Scientist: The target is an acylphosphatase from Bacteroidota: MKHLNIIITGKVQGVGFRETTKIIANQMMVTGFVRNEKDGSVYIEAEGENVFLEEFVNWCHEGPDRSRVENVAVSDGEVKNYRNFEILRK
The starting antibody Fv is: VH: QVQLVQSGAEVKKPGSSVKVSCKASGGTFRFYKYHWVRQAPGQGLEWMGGILPFFDIEDYNQRFKGRVTITADESTSTAYMELSSLRSEDTAVYYCARNLSLLTSTRRIAYWGQGTLVTVSS VL: DIVMTQTPLSLSVTPGQPASISCRSSQSLPVRPGRIRLHWYLQKPGQSPQLLIYFASKRASGVPDRFSGSGSGTDFTLKISRVEAEDVGVYYCMQDDQLPPTFGQGTKLEIK

Predicted complex (target, then binder):
Amino acid sequence: MKHLNIIITGKVQGVGFRETTKIIANQMMVTGFVRNEKDGSVYIEAEGENVFLEEFVNWCHEGPDRSRVENVAVSDGEVKNYRNFEILRK
Amino acid sequence: QVQLVQSGAEVKKPGSSVKVSCKASGGTFRFYKYHWVRQAPGQGLEWMGGILPFFDIEDYNQRFKGRVTITADESTSTAYMELSSLRSEDTAVYYCARNLSLLTSTRRIAYWGQGTLVTVSS
Amino acid sequence: DIVMTQTPLSLSVTPGQPASISCRSSQSLPVRPGRIRLHWYLQKPGQSPQLLIYFASKRASGVPDRFSGSGSGTDFTLKISRVEAEDVGVYYCMQDDQLPPTFGQGTKLEIK
């Protein structure tokens, strides 16, 4: 069980990124959340097993159709034991 | 096991239309992008368009502008390509193909149907 | 549209010898997000195409390690370190960076 903080930049808002991220997270048994940031980035906190988190981050580099991901910045964080994967609007 | 099974060969007259089907198995149909790629005799590969059913996203090569319609039926896990106003230069093998991974912007086209020969002659 | 130009269009290789195929794009293919959207396919005689290399350098599942891809910007290369009889067919590069995705014209590999 690890916790990752992920910042995704590029053409990443208004392209179904948050909705697609939730589907991918559920398929990889990743919990946490995704939200849009005011600076145009997408912010994710993701928790799960190492092998699934690696696959999840690999997907973040590709992004959904209509997106153009320019950078993915990943850092470790403290495990918070999220129970599901949510889309946050705040 | 991913499989894409296409409808059989067709002979058509100029000015008519053809609709090729592609039944997919293996994985959740609506989460994958399906592509149509054609190959004229002795020629290379030409991408015609694609569909991602989950988002109702359809993309077309502008070279076929207004002549190609790509649809999908989730209840039968079948993609369709219809090419109208057929010309002799549309004689080709038409492939359906599926992306390797779900819900992604990349077009790593990994699984291909057997191809459907469409012959356009008068 | 991005035009993909392959060289050579045909090559004949003695079994066991290396082969190299070049693909040049009419526009630079960006490295962001650290993956180049350039893929290689093989179409064996009488068969549908199959994915060999994706993101310029990553081997698809089941592809032998004698196949390798490299390149960036506008210049990309597929190498076969030791050609075998089963490698016969037409090789295509494809750019996936801009719509429409486009293929090179193909390189026919033969055994001599």
All structures and outcomes here are computed predictions, with no experimental test behind them.

Numbering each chain sequentially, with H: for heavy, L: for light and no prefix for the target, what does H:K33A+L:P30E+L:R35T+L:R37K do?

Colleague: It scores below the start, which stays as the template. It removes the salt bridge from H:Lys33, in CDR-H1, to Asp65, and replaces L:Arg35, in CDR-L1, which hydrogen-bonds to Asn58 and rests against His61. Either could matter, but the variant's placement is uncertain.

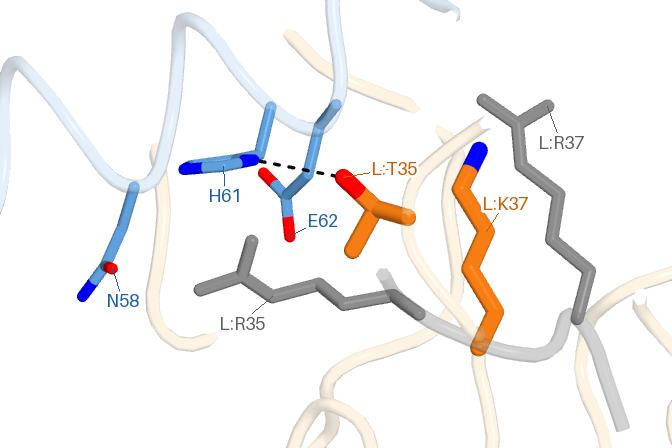
L:R35T and L:R37K near Asn58, His61 and Glu62, with old side chains gray, new ones orange and target residues blue. The close-ups each come from a single predicted structure, whose polar contacts are dashed; the text counts only contacts that most of the models share.

Scientist: And H:L102M, in CDR-H3?

Colleague: This mutation is predicted to boost binding and enters the template. Leucine contacts Ile24; the longer, flexible methionine also reaches Gln27 on the same helix, which probably explains the gain.

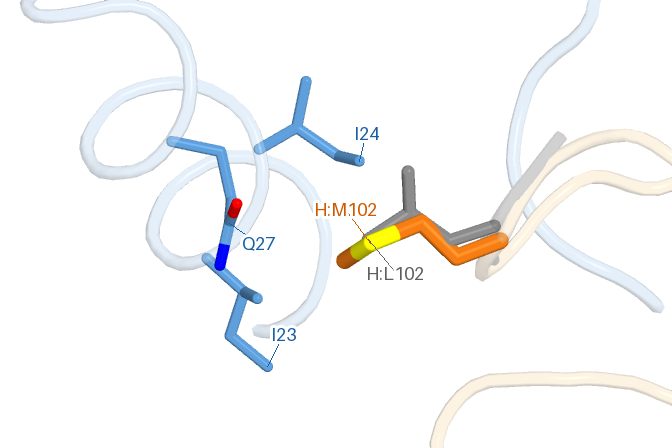
H:L102M beside Ile23, Ile24 and Gln27.

Scientist: What about H:I57T+H:S105G+H:R108E+H:A110G?

Colleague: It scores below the template. CDR-H3 loses the H:Arg108 salt bridge to Glu62 and the side-chain hydrogen bonds from H:Ser105 to the target backbone. Neighboring bonds to Trp59 and Glu62 go too, suggesting a loosened loop.

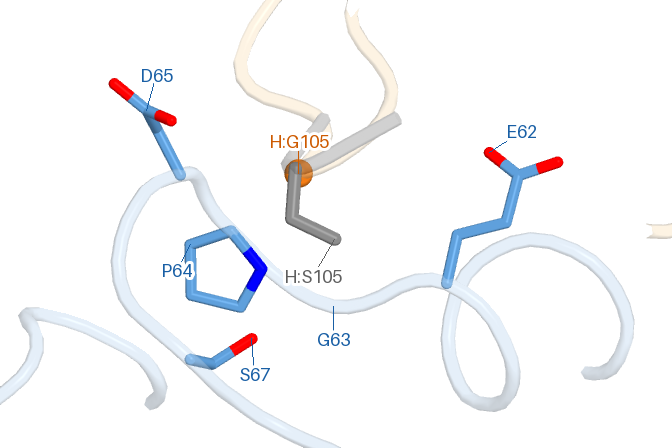
H:S105G beside Glu62, Gly63 and Pro64.

Scientist: How does H:L52I+H:I57F+H:E58A+H:R107S fare?

Colleague: It is predicted to diminish binding. In CDR-H2, H:Ile52 gains packing against Asp65, while H:Phe57 gives it up and keeps only Arg66. The other mutations remove glancing contacts. No clear cause emerges.

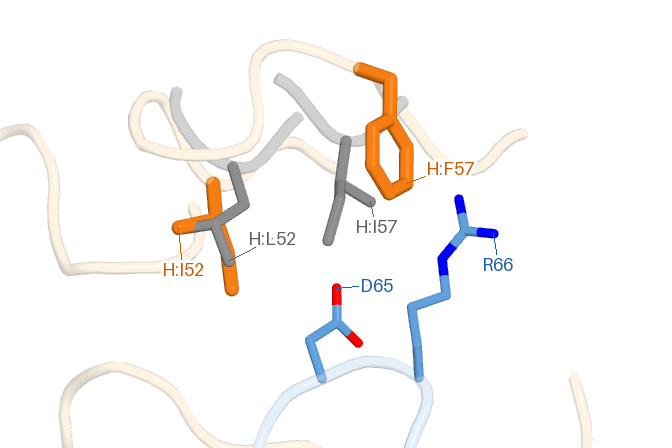
H:I57F and H:L52I near Asp65 and Arg66.

Scientist: And H:I57L+H:M102V+H:L103I+L:R32W?

Colleague: That scores far below the template, with no reliable binding geometry. H:Met102 and H:Leu103 normally cover Thr20, Ile23, Ile24 and Gln27. Valine and isoleucine branch close to the backbone and may fit this helix poorly.

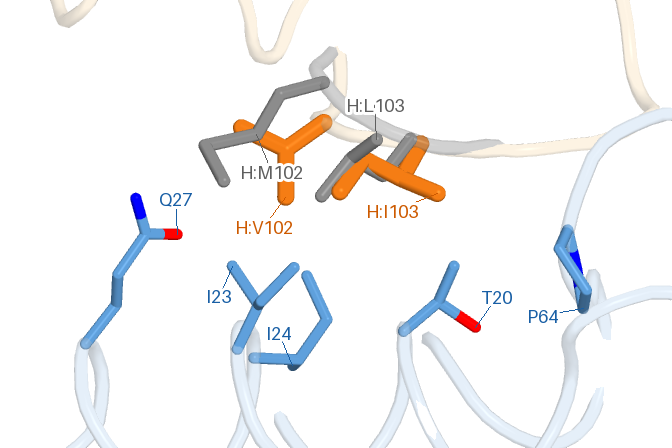
H:L103I and H:M102V near Thr20, Ile23, Ile24 and Gln27.

Scientist: What does L:R32N do alone?

Colleague: Predicted binding is about unchanged, so the template stays. The CDR-L1 arginine only grazes Val69, whereas asparagine hydrogen-bonds to its backbone. That bond may merely repay the cost of displacing water.

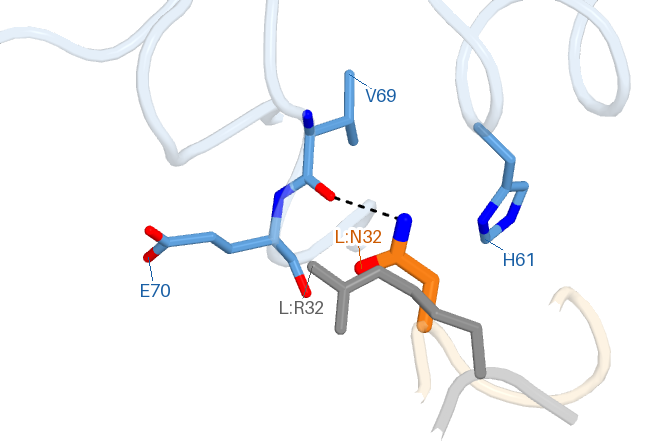
L:R32N beside His61, Val69 and Glu70.

Scientist: Next, H:F31W+H:L103M+H:S105Y+L:R35T?

Colleague: It is predicted to diminish binding sharply, and the complex is poorly defined. H:Phe31 lies against Ile23, and little H:Ser105 bonds to the backbone of Glu62 and Gly63. Bulkier replacements could crowd both spots, though no mutation is isolated.

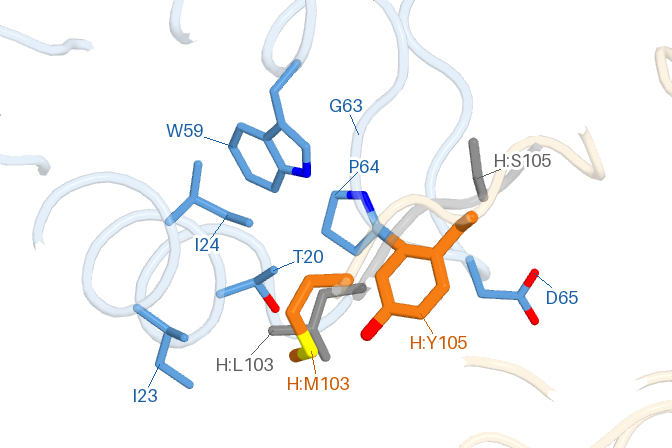
H:L103M and H:S105Y near Thr20, Ile23, Trp59 and Gly63.

Scientist: How about H:L52F+H:F54M+H:F55V+L:R35L?

Colleague: This round scores far below the template. It removes the CDR-H2 rings lying against Ile23 and Gly16, along with L:Arg35's bond to Asn58. Lost packing may contribute, but the new contacts cannot be trusted.

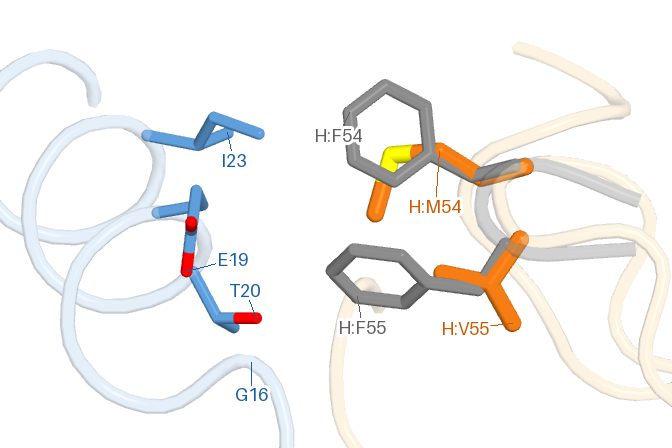
H:F55V and H:F54M near Gly16, Thr20 and Ile23, with the variant laid onto the earlier design's pose.

Scientist: And H:K33R+H:L103I+H:T104R+L:R37Q?

Colleague: It is predicted to diminish binding greatly, leaving the Fv's position unresolved. H:Thr104 hydrogen-bonds to Glu62, and arginine may be too long there despite its complementary charge. Altering H:Leu103 could also disturb the helix packing.

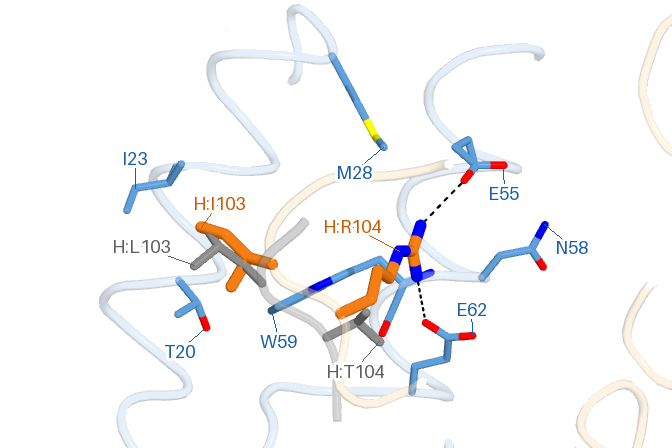
H:L103I and H:T104R near Thr20, Ile23, Trp59 and Glu62.

Scientist: What happens with H:T28I+H:L103F+H:S105T+H:R108P?

Colleague: It scores far below the template, without a dependable structure. Proline cannot keep H:Arg108's salt bridge to Glu62 and may distort CDR-H3, while phenylalanine may overfill H:Leu103's place against Thr20 and Ile23.

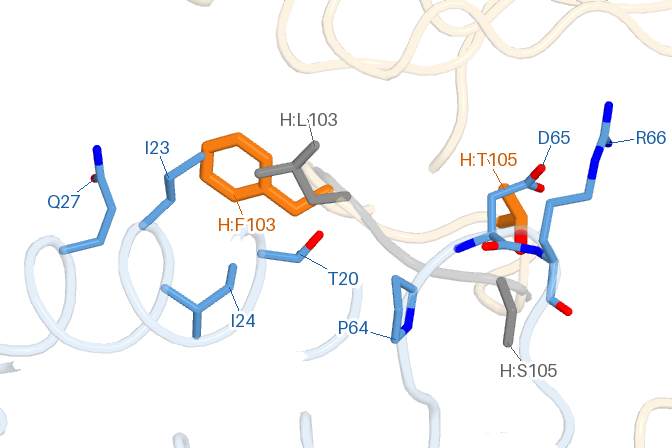
H:L103F and H:S105T near Thr20, Ile23 and Pro64, with the variant laid onto the earlier design's pose.

Scientist: And H:F31Y+H:K33L, both in CDR-H1?

Colleague: The pair is predicted to diminish binding by a wide margin. Tyrosine still meets Ile23, but leucine drops the salt bridge to Asp65, and Arg66 loses its contacts with H:Ile57 and H:Asp59. A poorer hold on this charged loop probably outweighs new hydrogen bonds elsewhere.

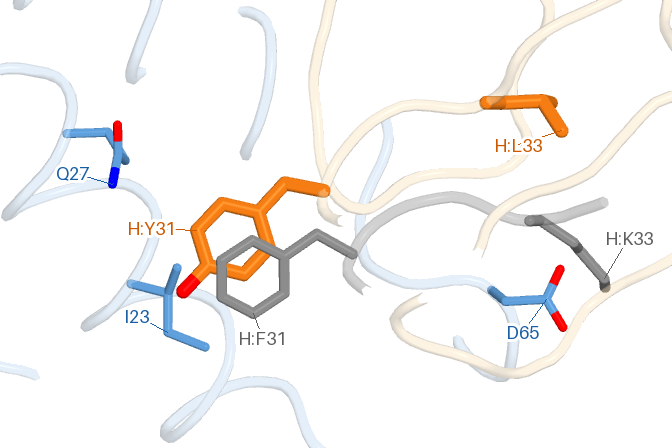
H:F31Y and H:K33L near Ile23, Gln27 and Asp65.

Scientist: What of H:L103M+H:T104V?

Colleague: It scores below the template. Methionine keeps the packing against Thr20 and Ile23 but loses the backbone bond to Trp59. Valine, lacking threonine's hydroxyl, trades a hydrogen bond to Glu62 for packing against Trp59 and Glu62. Packing seems a poor substitute for these bonds.

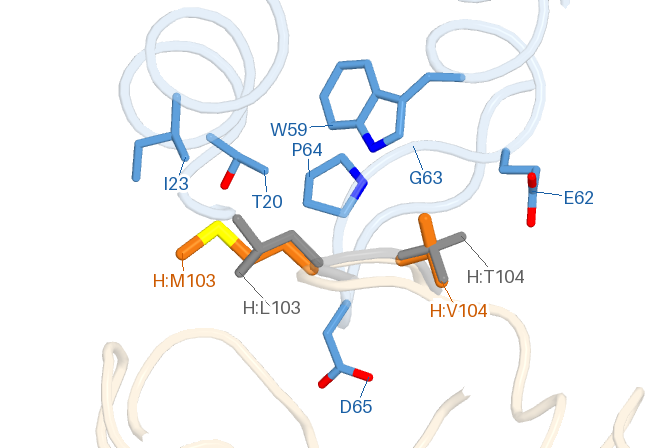
H:L103M and H:T104V beside Thr20, Ile23, Trp59 and Glu62.

Scientist: And H:K33N+H:I57R+H:D59W+H:R108M?

Colleague: This set is predicted to diminish binding. The existing salt bridges to Asp65, Arg66 and Glu62 vanish. H:Arg57 forms its own with Asp65 but sits near the positive Arg66, which may limit the compensation.

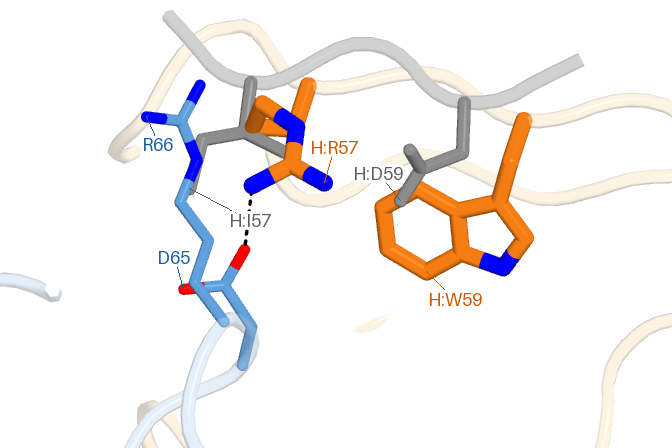
H:I57R and H:D59W near Asp65 and Arg66.

Scientist: How does H:I57T+H:T106S compare?

Colleague: It scores above the template and replaces it. H:Thr57 keeps the Arg66 contact, while H:Leu52 and H:Ser105 take over packing against Asp65. H:Ser106 keeps the hydrogen bond to Glu62 without threonine's packing. Smaller side chains may let the loops settle, but H:Asp59's salt bridge to Arg66 is lost, so the contacts explain this only partly.

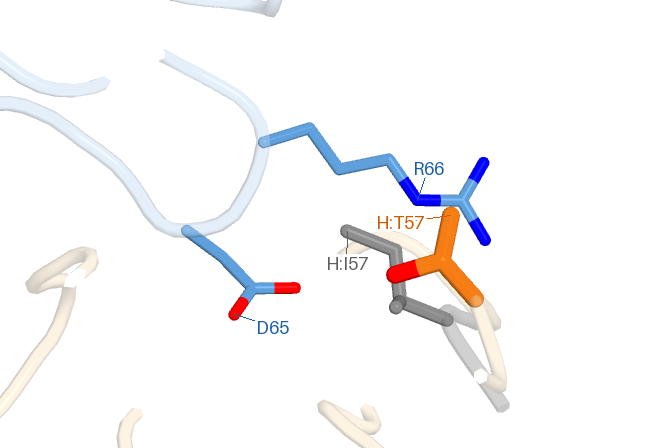
H:I57T beside Asp65 and Arg66.

Scientist: What about H:R108E by itself?

Colleague: The charge reversal is predicted to diminish binding. Its salt bridge to Glu62 disappears, as do the hydrogen bonds from H:Thr104 and H:Ser106, plausibly through repulsion between the glutamates. New salt bridges, including L:Arg37 to Glu62, do not appear to compensate.

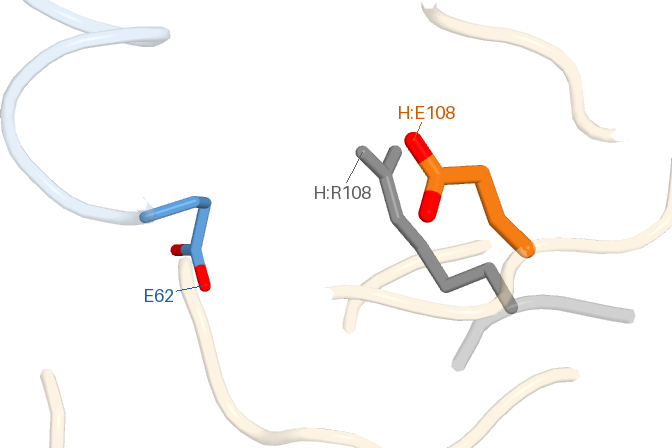
H:R108E near Glu62.

Scientist: And H:F55H+H:T57S+H:R108K+L:P33S?

Colleague: It is predicted to boost binding and becomes the template. Where L:Pro33 only brushes His61, serine hydrogen-bonds to it, nestles against His61 and Val69, and bonds backbone to backbone with Glu70. Serine offers a hydroxyl and a backbone NH, both absent in proline. L:Arg32 gains a salt bridge to Glu70, H:Asp59 regains Arg66, and H:Lys108 retains the bridge to Glu62. These contacts may outweigh lighter packing at H:His55, H:Ser57 and H:Met102 and L:Arg35's lost bond to Asn58, though no single mutation can take the credit.

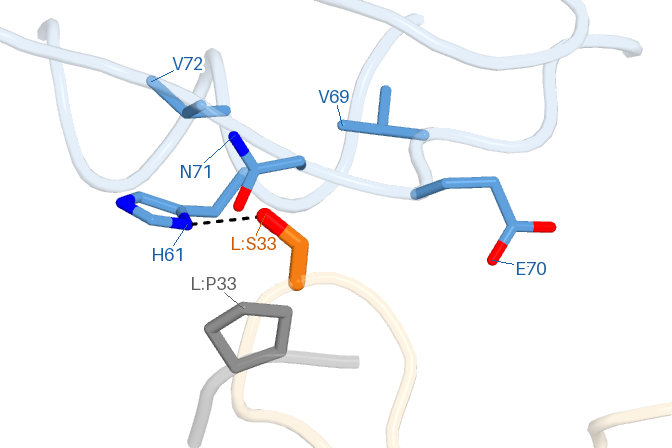
L:P33S near His61, Val69 and Glu70, with the old binder laid onto the new pose.

Scientist: Which design is best overall?

Colleague: This last template, which scores far above the start and carries H:F55H+H:I57S+H:L102M+H:T106S+H:R108K+L:P33S: VH: QVQLVQSGAEVKKPGSSVKVSCKASGGTFRFYKYHWVRQAPGQGLEWMGGILPFHDSEDYNQRFKGRVTITADESTSTAYMELSSLRSEDTAVYYCARNLSMLTSSRKIAYWGQGTLVTVSS VL: DIVMTQTPLSLSVTPGQPASISCRSSQSLPVRSGRIRLHWYLQKPGQSPQLLIYFASKRASGVPDRFSGSGSGTDFTLKISRVEAEDVGVYYCMQDDQLPPTFGQGTKLEIK

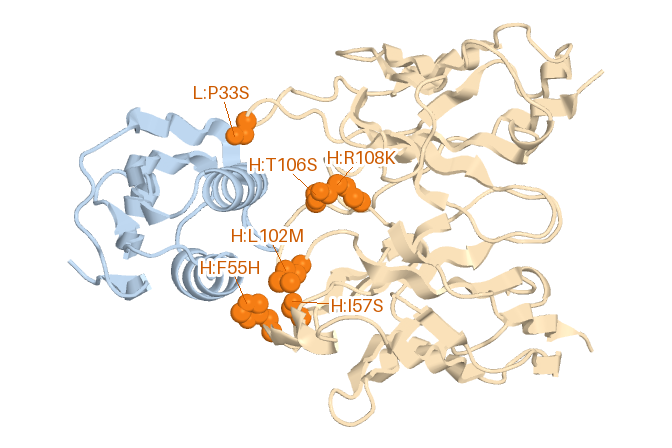
The final complex, with the target pale blue, the binder pale orange and side chains differing from the start as orange spheres.

Scientist: So what does this target want from a binder?

Colleague: The predictions favor hydrophobic side chains against the helix bearing Thr20, Ile23 and Ile24: H:Phe31, H:Phe54, H:Met102 and H:Leu103. Around Glu62 and Gly63, they favor small hydroxyl residues, H:Thr104, H:Ser105 and H:Ser106, backed by a positive H:Lys108 or H:Arg108. H:Lys33 and H:Asp59 supply opposite charges for Asp65 and Arg66, while L:Arg32, L:Ser33 and L:Arg35 add polar contacts around His61 and Glu70.

They disfavor an acid in place of H:Arg108. Variants that replace H:Lys33 or H:Leu103, or enlarge H:Thr104 or H:Ser105, also score lower, although those warnings rest on combined mutations.